The binder covers a mixed surface of helices and loops on an SLH domain-containing protein from Atopobiaceae, where a hydrophobic patch lies among polar and charged side chains. The target sequence may represent a single domain of that protein.

Target: MSGYEDGSFGPSKSLARAELAQMLYNRAGNPATNPSDVEKYFSDCDSELFYAKAVAWCAKNGYMRGYDNGKFGPTDVMTREQLAMVLWRMDGSPKVTQDLSSYPDASSISSNMVDAMKWAVKKGAIKGVESNGAKKLDPQGKLERSQAATIFMRLYA

Starting binder: NEILEELKTVAGNFADALEDLKKFIRFRKRKIKKGASKKMDKEDIDNLEGIGFNFMMITLQFAQIVAKVQ

Co-folded model of the target and the binder:
């Protein structure tokens, strides 16, 4: 559930897109990447900021592609289905069989992210959230930093 | 041998994060020298928060390695 801390890193704070890119980059072993490349990919990114190498690396590998308008949205918050999509791409976009009909909100998953959500549930990365005695996927829910850390541990521990 | 490679990865991640913090300090010094406000703007706050979050995640990565050797 959400936690509260006296400090700048609050675990209940929403995860920014650039922070996810940095988590992926760290896990990959900080591959050699020119930070100036981030400005070649995205008009709203700055090669001098912490995320520059990570975002450029994610874009180069197709893990995070940005928006149709040439922007990445480095401070935009992530949703749970968007995280599933990124992680699914990193795993090679495998097709899996996974029934989601037991989740009452399965129809709210964006149509292009259904395969990623099936994969994430099958891998145990997304386990659902309790709501009124039922487990929901909450695909449009904003992703908290602590939830992202938990999902990474489930997949990569 | 596998543990050693994981430690090298974490050490590299910490070195990169430290360089980001050092760069942020240099940026703040330049802004203050040019007469900028003592208050940090949103871009500076976001950058500093991102640097701090990165250190926290690398620390968790390191803790996982330590758990393997216990």
């Amino acid at each position: 559930m959400s936690g509260y801390e006296d400090g700048s890193f609050g675990p209940s704070k929403s995860l920014a897109r650039a922070e996810l890119a940095q988590m992926l980059y760290n896990r990959a072993g900080n591959p050699a990447t020119n930070p100036s490349d981030v400005e070649k990919y995205f008009s709203d990114c700055d090669s001098e900021l912490f995320y520059a190498k990570a975002v450029a690396w994610c874009a180069k590998n197709g893990y995070m592609r940005g928006y149709d308008n040439g922007k990445f949205g480095p401070t935009d918050v992530m949703t749970r289905e968007q995280l599933a999509m990124v992680l699914w791409r990193m795993d090679g976009s495998p097709k899996v069989t996974q029934d989601l009909s037991s989740y009452p909100d399965a129809s709210s998953i964006s149509s292009n992210m259904v395969d990623a959500m099936k994969w994430a549930v099958k891998k145990g990365a997304i386990k659902g959230v309790e709501s009124n005695g039922a487990k929901k996927l909450d695909p449009q829910g904003k992703l908290e930093r602590s939830q992202a850390a938990t999902i990474f541990m489930r997949l990569y521990a | 041998n596998e543990i050693l490679e994981e430690l090298k990865t974490v050490a590299g991640n910490f070195a990169d994060a430290l360089e980001d913090l050092k760069k942020f300090i240099r940026f703040r010094k330049r802004k203050i020298k040019k007469g900028a406000s003592k208050k940090m703007d949103k871009e500076d706050i976001d950058n500093l928060e991102g640097i701090g979050f990165n250190f926290m995640m690398i620390t968790l990565q390191f803790a996982q390695i330590v758990a393997k050797v216990q």

Structures and outcomes are computed rather than measured, with each mutation's effect inferred from how a prediction model rates the interface.

At the start, binder helix 1 reaches the target's Asn26, Asn30, Phe50 and Lys53. Helix 2 lies across the target's Leu15, Glu19, Gln22, Met23, Arg145 and Ala149, and also meets loop residues Lys13, Leu49 and Phe50. Mutations are always in the binder. Each mutant is built from and compared with the reference, the best design up to that point.

## Mutant 1: positions 47, 49, 53 and 57

Asn47→Phe, Glu49→Arg, Phe53→Ser and Met57→Val, all in helix 2, are predicted to impair binding severely. In the reference, Asn47 hydrogen-bonds to the backbone of target Phe50, Glu49 pairs with target Lys13, and Phe53 and Met57 cover the patch around target Met23. The mutant has no reliable modelled pose. Less hydrophobic cover and a reversed charge are plausible causes, but their shares cannot be separated.

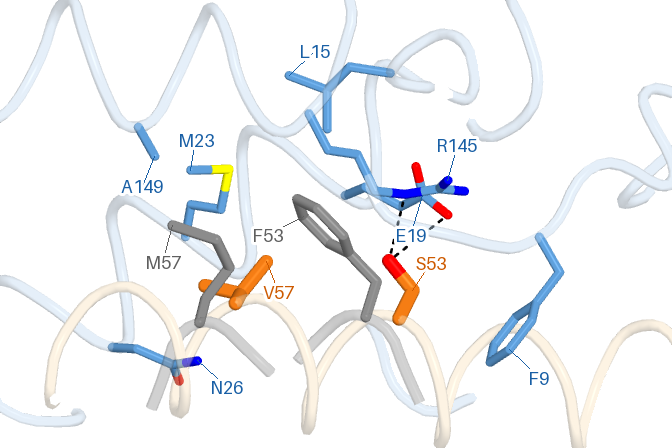
Phe53→Ser and Met57→Val near target Leu15, Glu19, Met23, Arg145 and Ala149, with old side chains in gray, new ones in orange and target residues in blue. Each close-up shows one of several predicted models, with close polar atoms joined by dashes; the text goes by what most predictions agree on, which may be fewer bonds.

## Mutant 2: position 57

Met57→Tyr in helix 2 is expected to hurt. Tyrosine keeps methionine's packing against target Met23 and Ala149 and adds Phe152, while binder Leu60 settles against target Met153. These gains do not explain the result, though a flexible side chain may fit here better than a rigid ring.

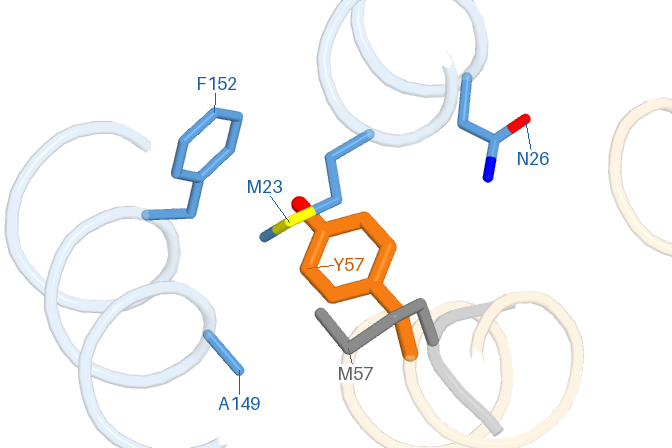
Met57→Tyr with target Met23, Asn26, Ala149 and Phe152.

## Mutant 3: position 49

With Glu49→Asp in helix 2, predicted affinity increases. The shorter acid keeps the salt bridge to target Lys13 and adds one to Arg145, although it also comes close to the like charge of target Glu19. It probably places its carboxylate better between the basic residues. This mutant becomes the reference.

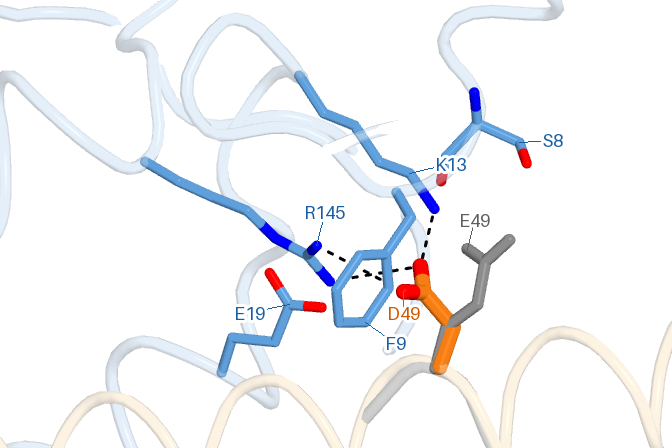
Glu49→Asp with target Lys13, Glu19 and Arg145.

## Mutant 4: position 47

The predicted effect of Asn47→Ile in helix 2 is strongly negative. Isoleucine still packs against target Leu49 but cannot make asparagine's hydrogen bond to the backbone of target Phe50. Elsewhere, binder Glu43 leaves target Asp46 and Leu49, and binder Asp16 gains a hydrogen bond to target Asn30. The lost backbone bond likely helps hold the helix against this loop.

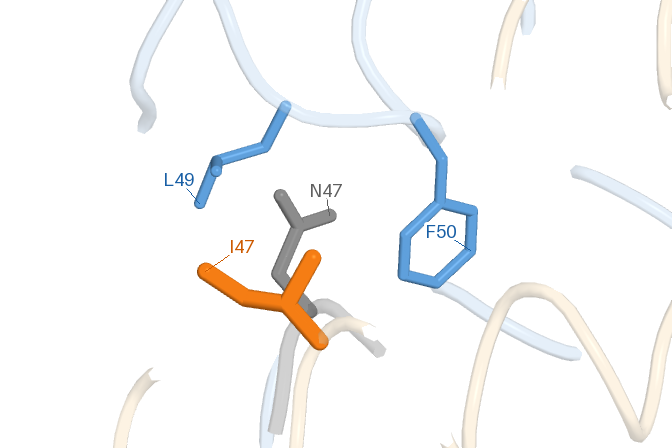
Asn47→Ile with target Leu49 and Phe50.

## Mutant 5: positions 46, 49, 50 and 53

Together, Asp46→Asn, Asp49→Glu, Gly50→Trp and Phe53→Asn in helix 2 are expected to hurt badly. No dependable pose emerges. The set undoes the shortening at 49, removes the Phe53 ring from the hydrophobic patch, and puts a bulky indole where glycine only grazes target Glu19 and Phe50. Crowding and lost packing could both contribute.

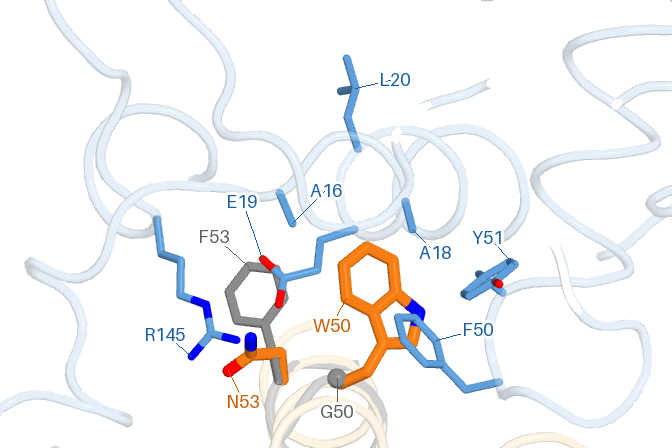
Gly50→Trp and Phe53→Asn, laid onto the earlier design's pose, near target Ala18, Glu19, Phe50, Tyr51 and Arg145.

## Mutant 6: position 27

Phe27→Arg in helix 1 is predicted to improve binding. Phenylalanine makes no lasting contact, whereas arginine forms salt bridges with target Asp46 and Glu48 and packs against Leu49. Binder Arg30 also pairs with target Glu48. A long, positive side chain appears well matched to this acidic loop, and Arg27 joins Asp49 in the reference.

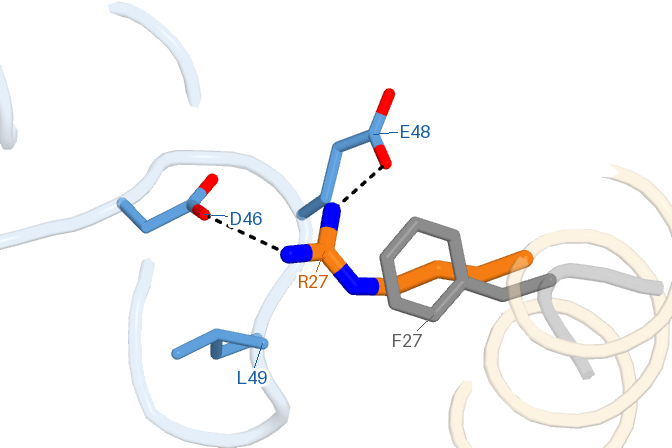
Phe27→Arg with target Asp46, Glu48 and Leu49.

## Mutant 7: position 30

Arg30→Lys in helix 1 leaves predicted affinity essentially unchanged. The salt bridge to target Glu48 disappears and lysine finds no steady partner, suggesting that this bridge contributes little. The reference keeps Arg30.

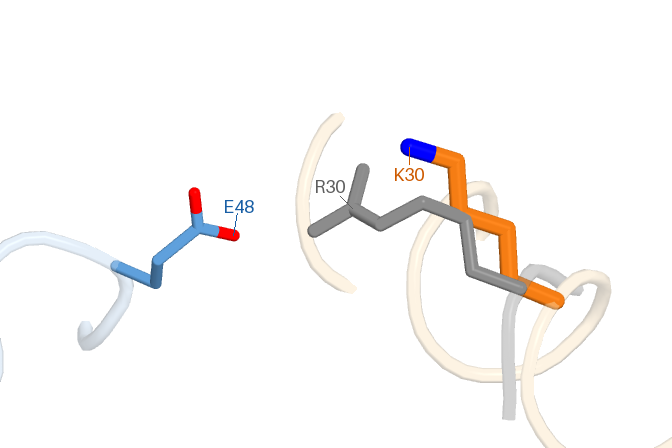
Arg30→Lys with target Glu48.

## Mutant 8: position 49

Predicted affinity decreases sharply with Asp49→Pro in helix 2. Proline packs against target Phe9 but gives up the salt bridges to Lys13 and Arg145, and binder Arg30 loses target Glu48. Proline offers no polar side-chain group and lacks a backbone NH, so it may both leave the basic residues unpartnered and distort the helix.

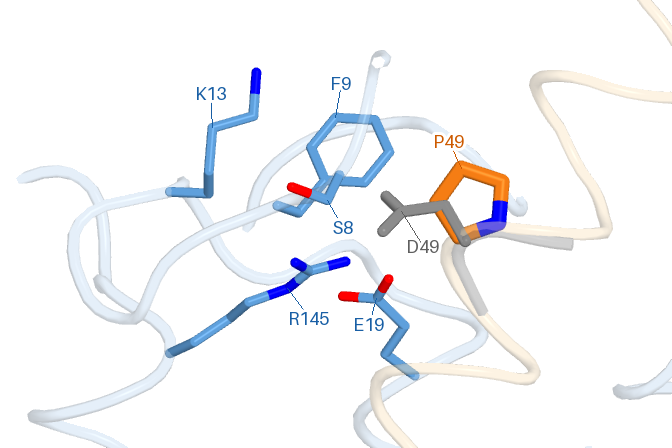
Asp49→Pro with target Phe9, Lys13, Glu19 and Arg145.

## Mutant 9: position 53

Phe53→Glu in helix 2 is predicted to impair binding greatly. Glutamate forms a salt bridge with target Arg145 but abandons the ring's packing against Leu15, Glu19 and Met23. Neighbors suffer too: binder Asp49 loses target Arg145, Ile51 loses target Phe50, and Asn54 loses its hydrogen bond to target Asn26. New helix 1 contacts with target Asn30 do not compensate. The ring seems to seat the whole helix in a way that a charge pair cannot.

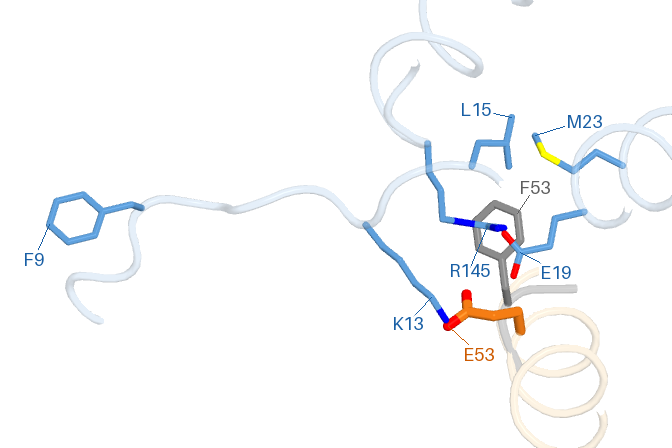
Phe53→Glu with target Leu15, Glu19, Met23 and Arg145.

## Mutant 10: positions 46, 49, 52 and 54

For Asp46→Asn, Asp49→Phe, Gly52→Trp and Asn54→Ser in helix 2, the predicted effect is heavily negative. Both new rings pack against target Phe9, but position 49 loses its salt bridges. Serine only brushes target Gln22 and Asn26, where Asn54 packs and hydrogen-bonds, and position 46 stays marginal. Binder Asn13 also loses its bond to target Asn30, and Ile51 its packing on target Phe50. The added aromatic contact seems a poor trade, though no single mutation can be blamed.

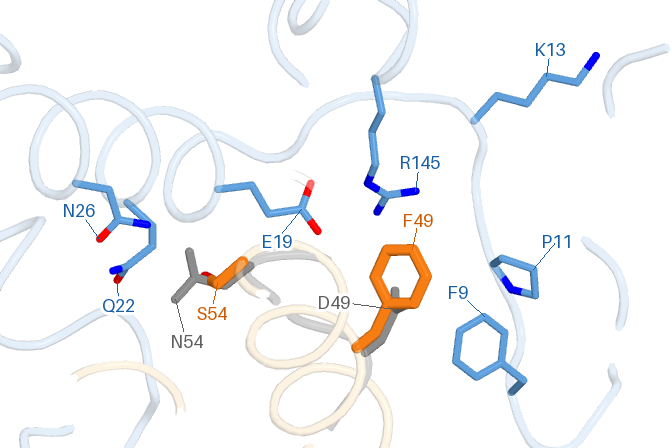
Asp49→Phe and Asn54→Ser with target Phe9, Lys13, Gln22, Asn26 and Arg145.

## Mutant 11: positions 12, 13, 53 and 60

Gly12→Tyr and Asn13→Asp in helix 1, with Phe53→Leu and Leu60→Arg in helix 2, are expected to hurt considerably. Asp13 lacks asparagine's hydrogen bonds to target Asn30 and the Asn26 backbone. Leu53 still touches target Glu19 and Arg145 but no longer packs against Leu15 or Met23. Tyr12 and Arg60 add no firm contact. The losses at 13 and 53 are the likeliest causes, singly or together.

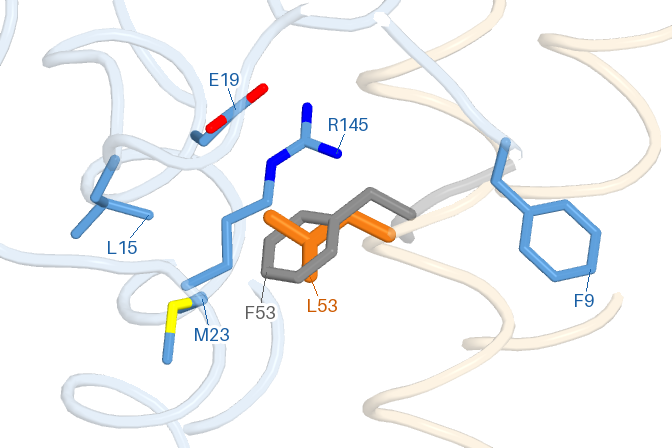
Phe53→Leu with target Leu15, Glu19, Met23 and Arg145.

## Mutant 12: position 30

The predicted effect of Arg30→Phe in helix 1 is neutral. Like lysine, phenylalanine drops the salt bridge to target Glu48 and makes no stable contact in its place. Even the positive charge appears dispensable here. The reference stays as it is.

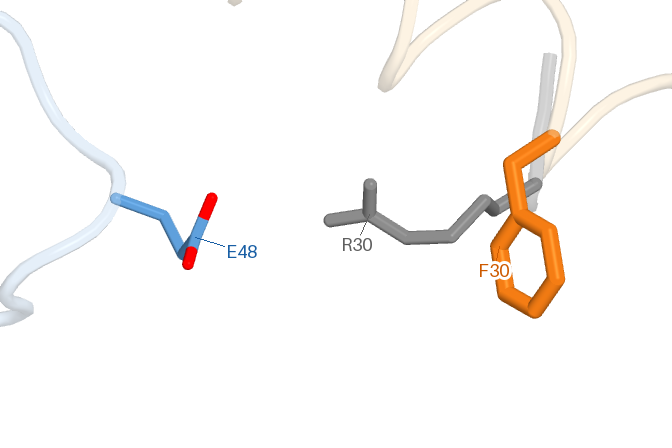
Arg30→Phe with target Glu48.

## Mutant 13: positions 53, 56, 60 and 61

Combining Phe53→Tyr, Met56→Glu, Leu60→Ile and Gln61→Phe in helix 2 is predicted to impair binding drastically. The model cannot place this binder with confidence. In the reference, Met56 packs against target Phe9, while Leu60 and Gln61 make only glancing contact. A hydroxyl at 53 and a charge at 56 may suit their hydrophobic surroundings poorly, but neither is tested alone.

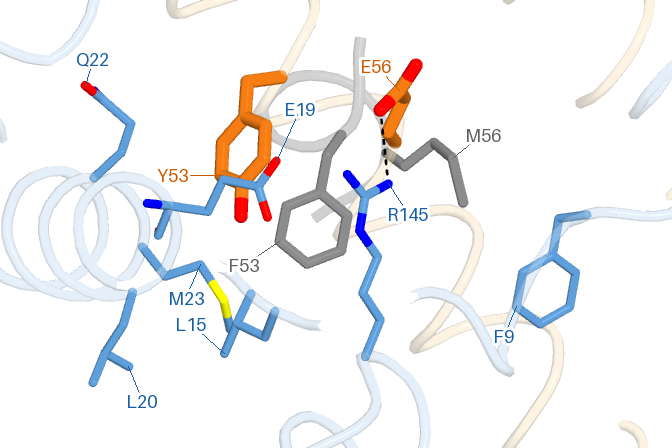
Phe53→Tyr and Met56→Glu with target Phe9, Leu15, Glu19, Met23 and Arg145.

## Mutant 14: position 64

Gln64→Lys, near the end of helix 2, is expected to make little difference. Glutamine skims target Met153 and Ala157, and lysine packs against Ala157. This contact at the rim apparently adds little, and the mutation is not kept.

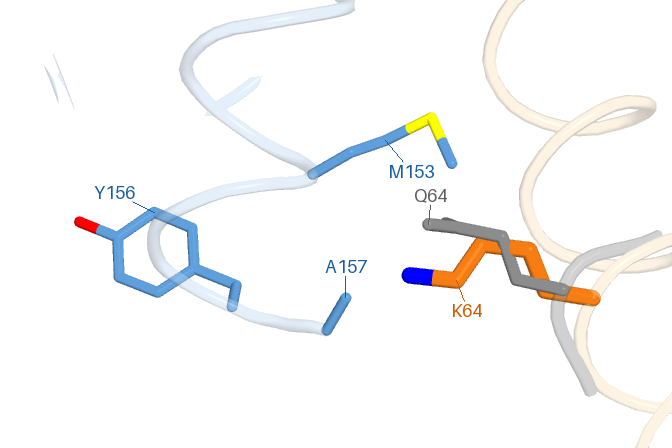
Gln64→Lys with target Met153, Tyr156 and Ala157.

## Mutant 15: position 64

Predicted affinity holds about steady with Gln64→Glu. Glutamate packs against target Ala157 and forms a salt bridge with the target's Arg27, which binder Gln61 now also touches. Either charge is thus tolerated without clear gain, perhaps because the site is exposed to water. Gln64 remains in the reference.

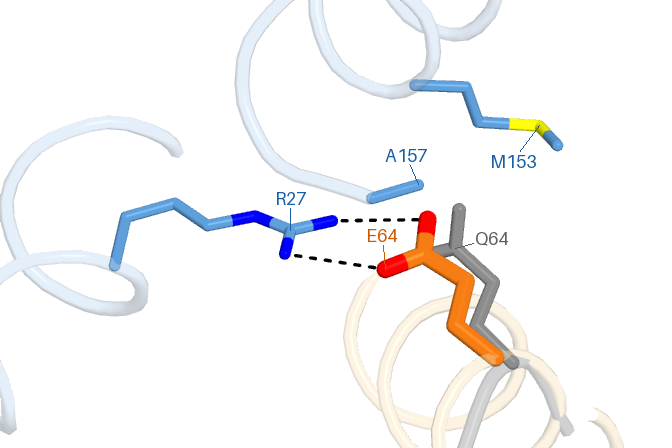
Gln64→Glu with target Arg27, Met153 and Ala157.

## Mutant 16: positions 9, 16, 45 and 49

Thr9→Ile and Asp16→Asn in helix 1, with Ile45→Ser and Asp49→Ser in helix 2, are expected to help. Ile9 packs against target Gly29, which threonine only grazes. Asn16 replaces a salt bridge to target Lys53 with a hydrogen bond, and position 45 stays out of contact.

Ser49 hydrogen-bonds to target Lys13, Arg145 and the Ser8 backbone, and its own backbone bonds to Arg145. A small, neutral side chain may satisfy this site without repelling target Glu19, but the gain belongs to the set as a whole. All four mutations enter the reference.

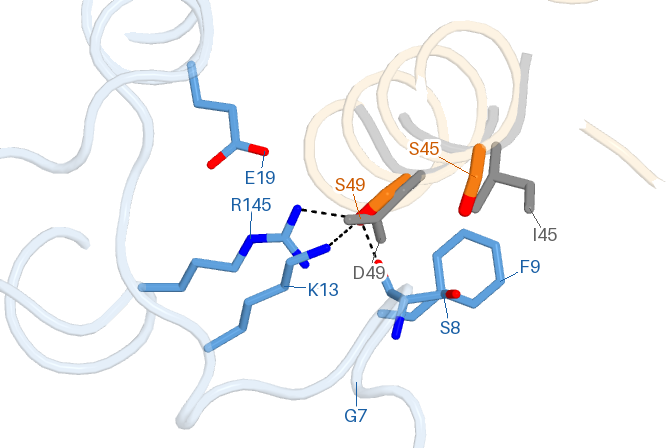
Asp49→Ser and Ile45→Ser with target Ser8, Lys13, Glu19 and Arg145.

## Mutant 17: positions 16, 46, 58 and 60

Asn16→Asp in helix 1, with Asp46→Val, Ile58→Val and Leu60→Ala in helix 2, has a negative predicted effect. Asp16 regains the salt bridge to target Lys53 and packs against Asn30. Position 46 shifts from target Thr75 to Tyr4, while 58 and 60 remain peripheral. Binder Arg27 and Glu43 both lose their packing against target Leu49, and Ser49 loses its bond to target Lys13. These indirect losses may account for the result, but cannot be traced to one mutation.

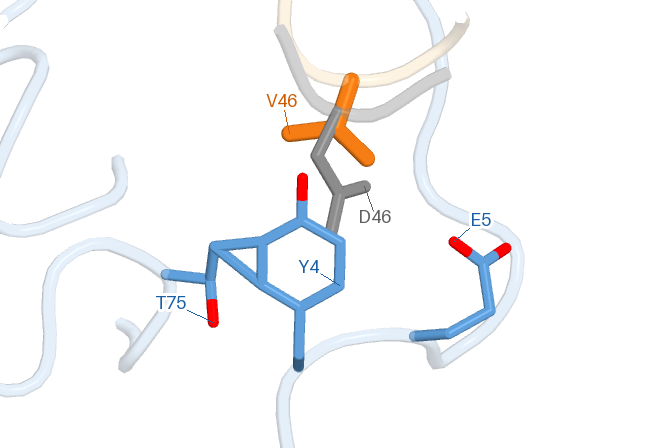
Asp46→Val with target Tyr4, Glu5 and Thr75.

## The resulting design

Mutant 16 is the best overall, with a confidently modelled interface and predicted binding far better than at the start. It carries Thr9→Ile, Asp16→Asn, Phe27→Arg, Ile45→Ser and Glu49→Ser, the last by way of aspartate.

Final binder: NEILEELKIVAGNFANALEDLKKFIRRRKRKIKKGASKKMDKEDSDNLSGIGFNFMMITLQFAQIVAKVQ

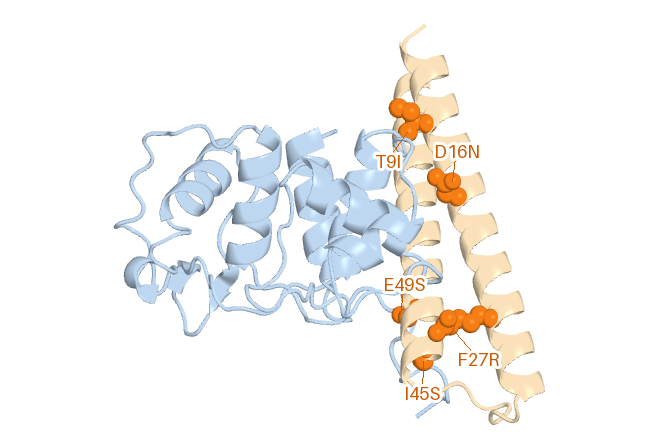
The final complex, with the target in pale blue, the binder in pale orange and side chains that differ from the start as orange spheres.

## What the target wants

The predictions favor a hydrophobic center, with binder Phe53 on target Leu15, Glu19, Met23 and Arg145, and Met57 on target Met23 and Ala149. Every mutant that replaces Phe53 fares far worse, although only glutamate is tested alone.

Around that center, they favor Asn47 for its bond to the target Phe50 backbone, a short polar residue at 49 (aspartate or serine) facing target Lys13 and Arg145, and arginine at 27 against target Asp46 and Glu48. Binder Asn13 and Asn54 hydrogen-bond to target Asn26 and look worth keeping, though the evidence comes from combined mutations. Ile9, Asn16 and Ser45 are likewise supported only as part of a set. Positions 30 and 64 accept every substitution tried.

The predictions argue against an acid at 53, tyrosine at 57, proline at 49 and isoleucine at 47. More broadly, they give little reward for extra contacts at the rim, and none for new contacts that cost the central packing or the polar bonds around it.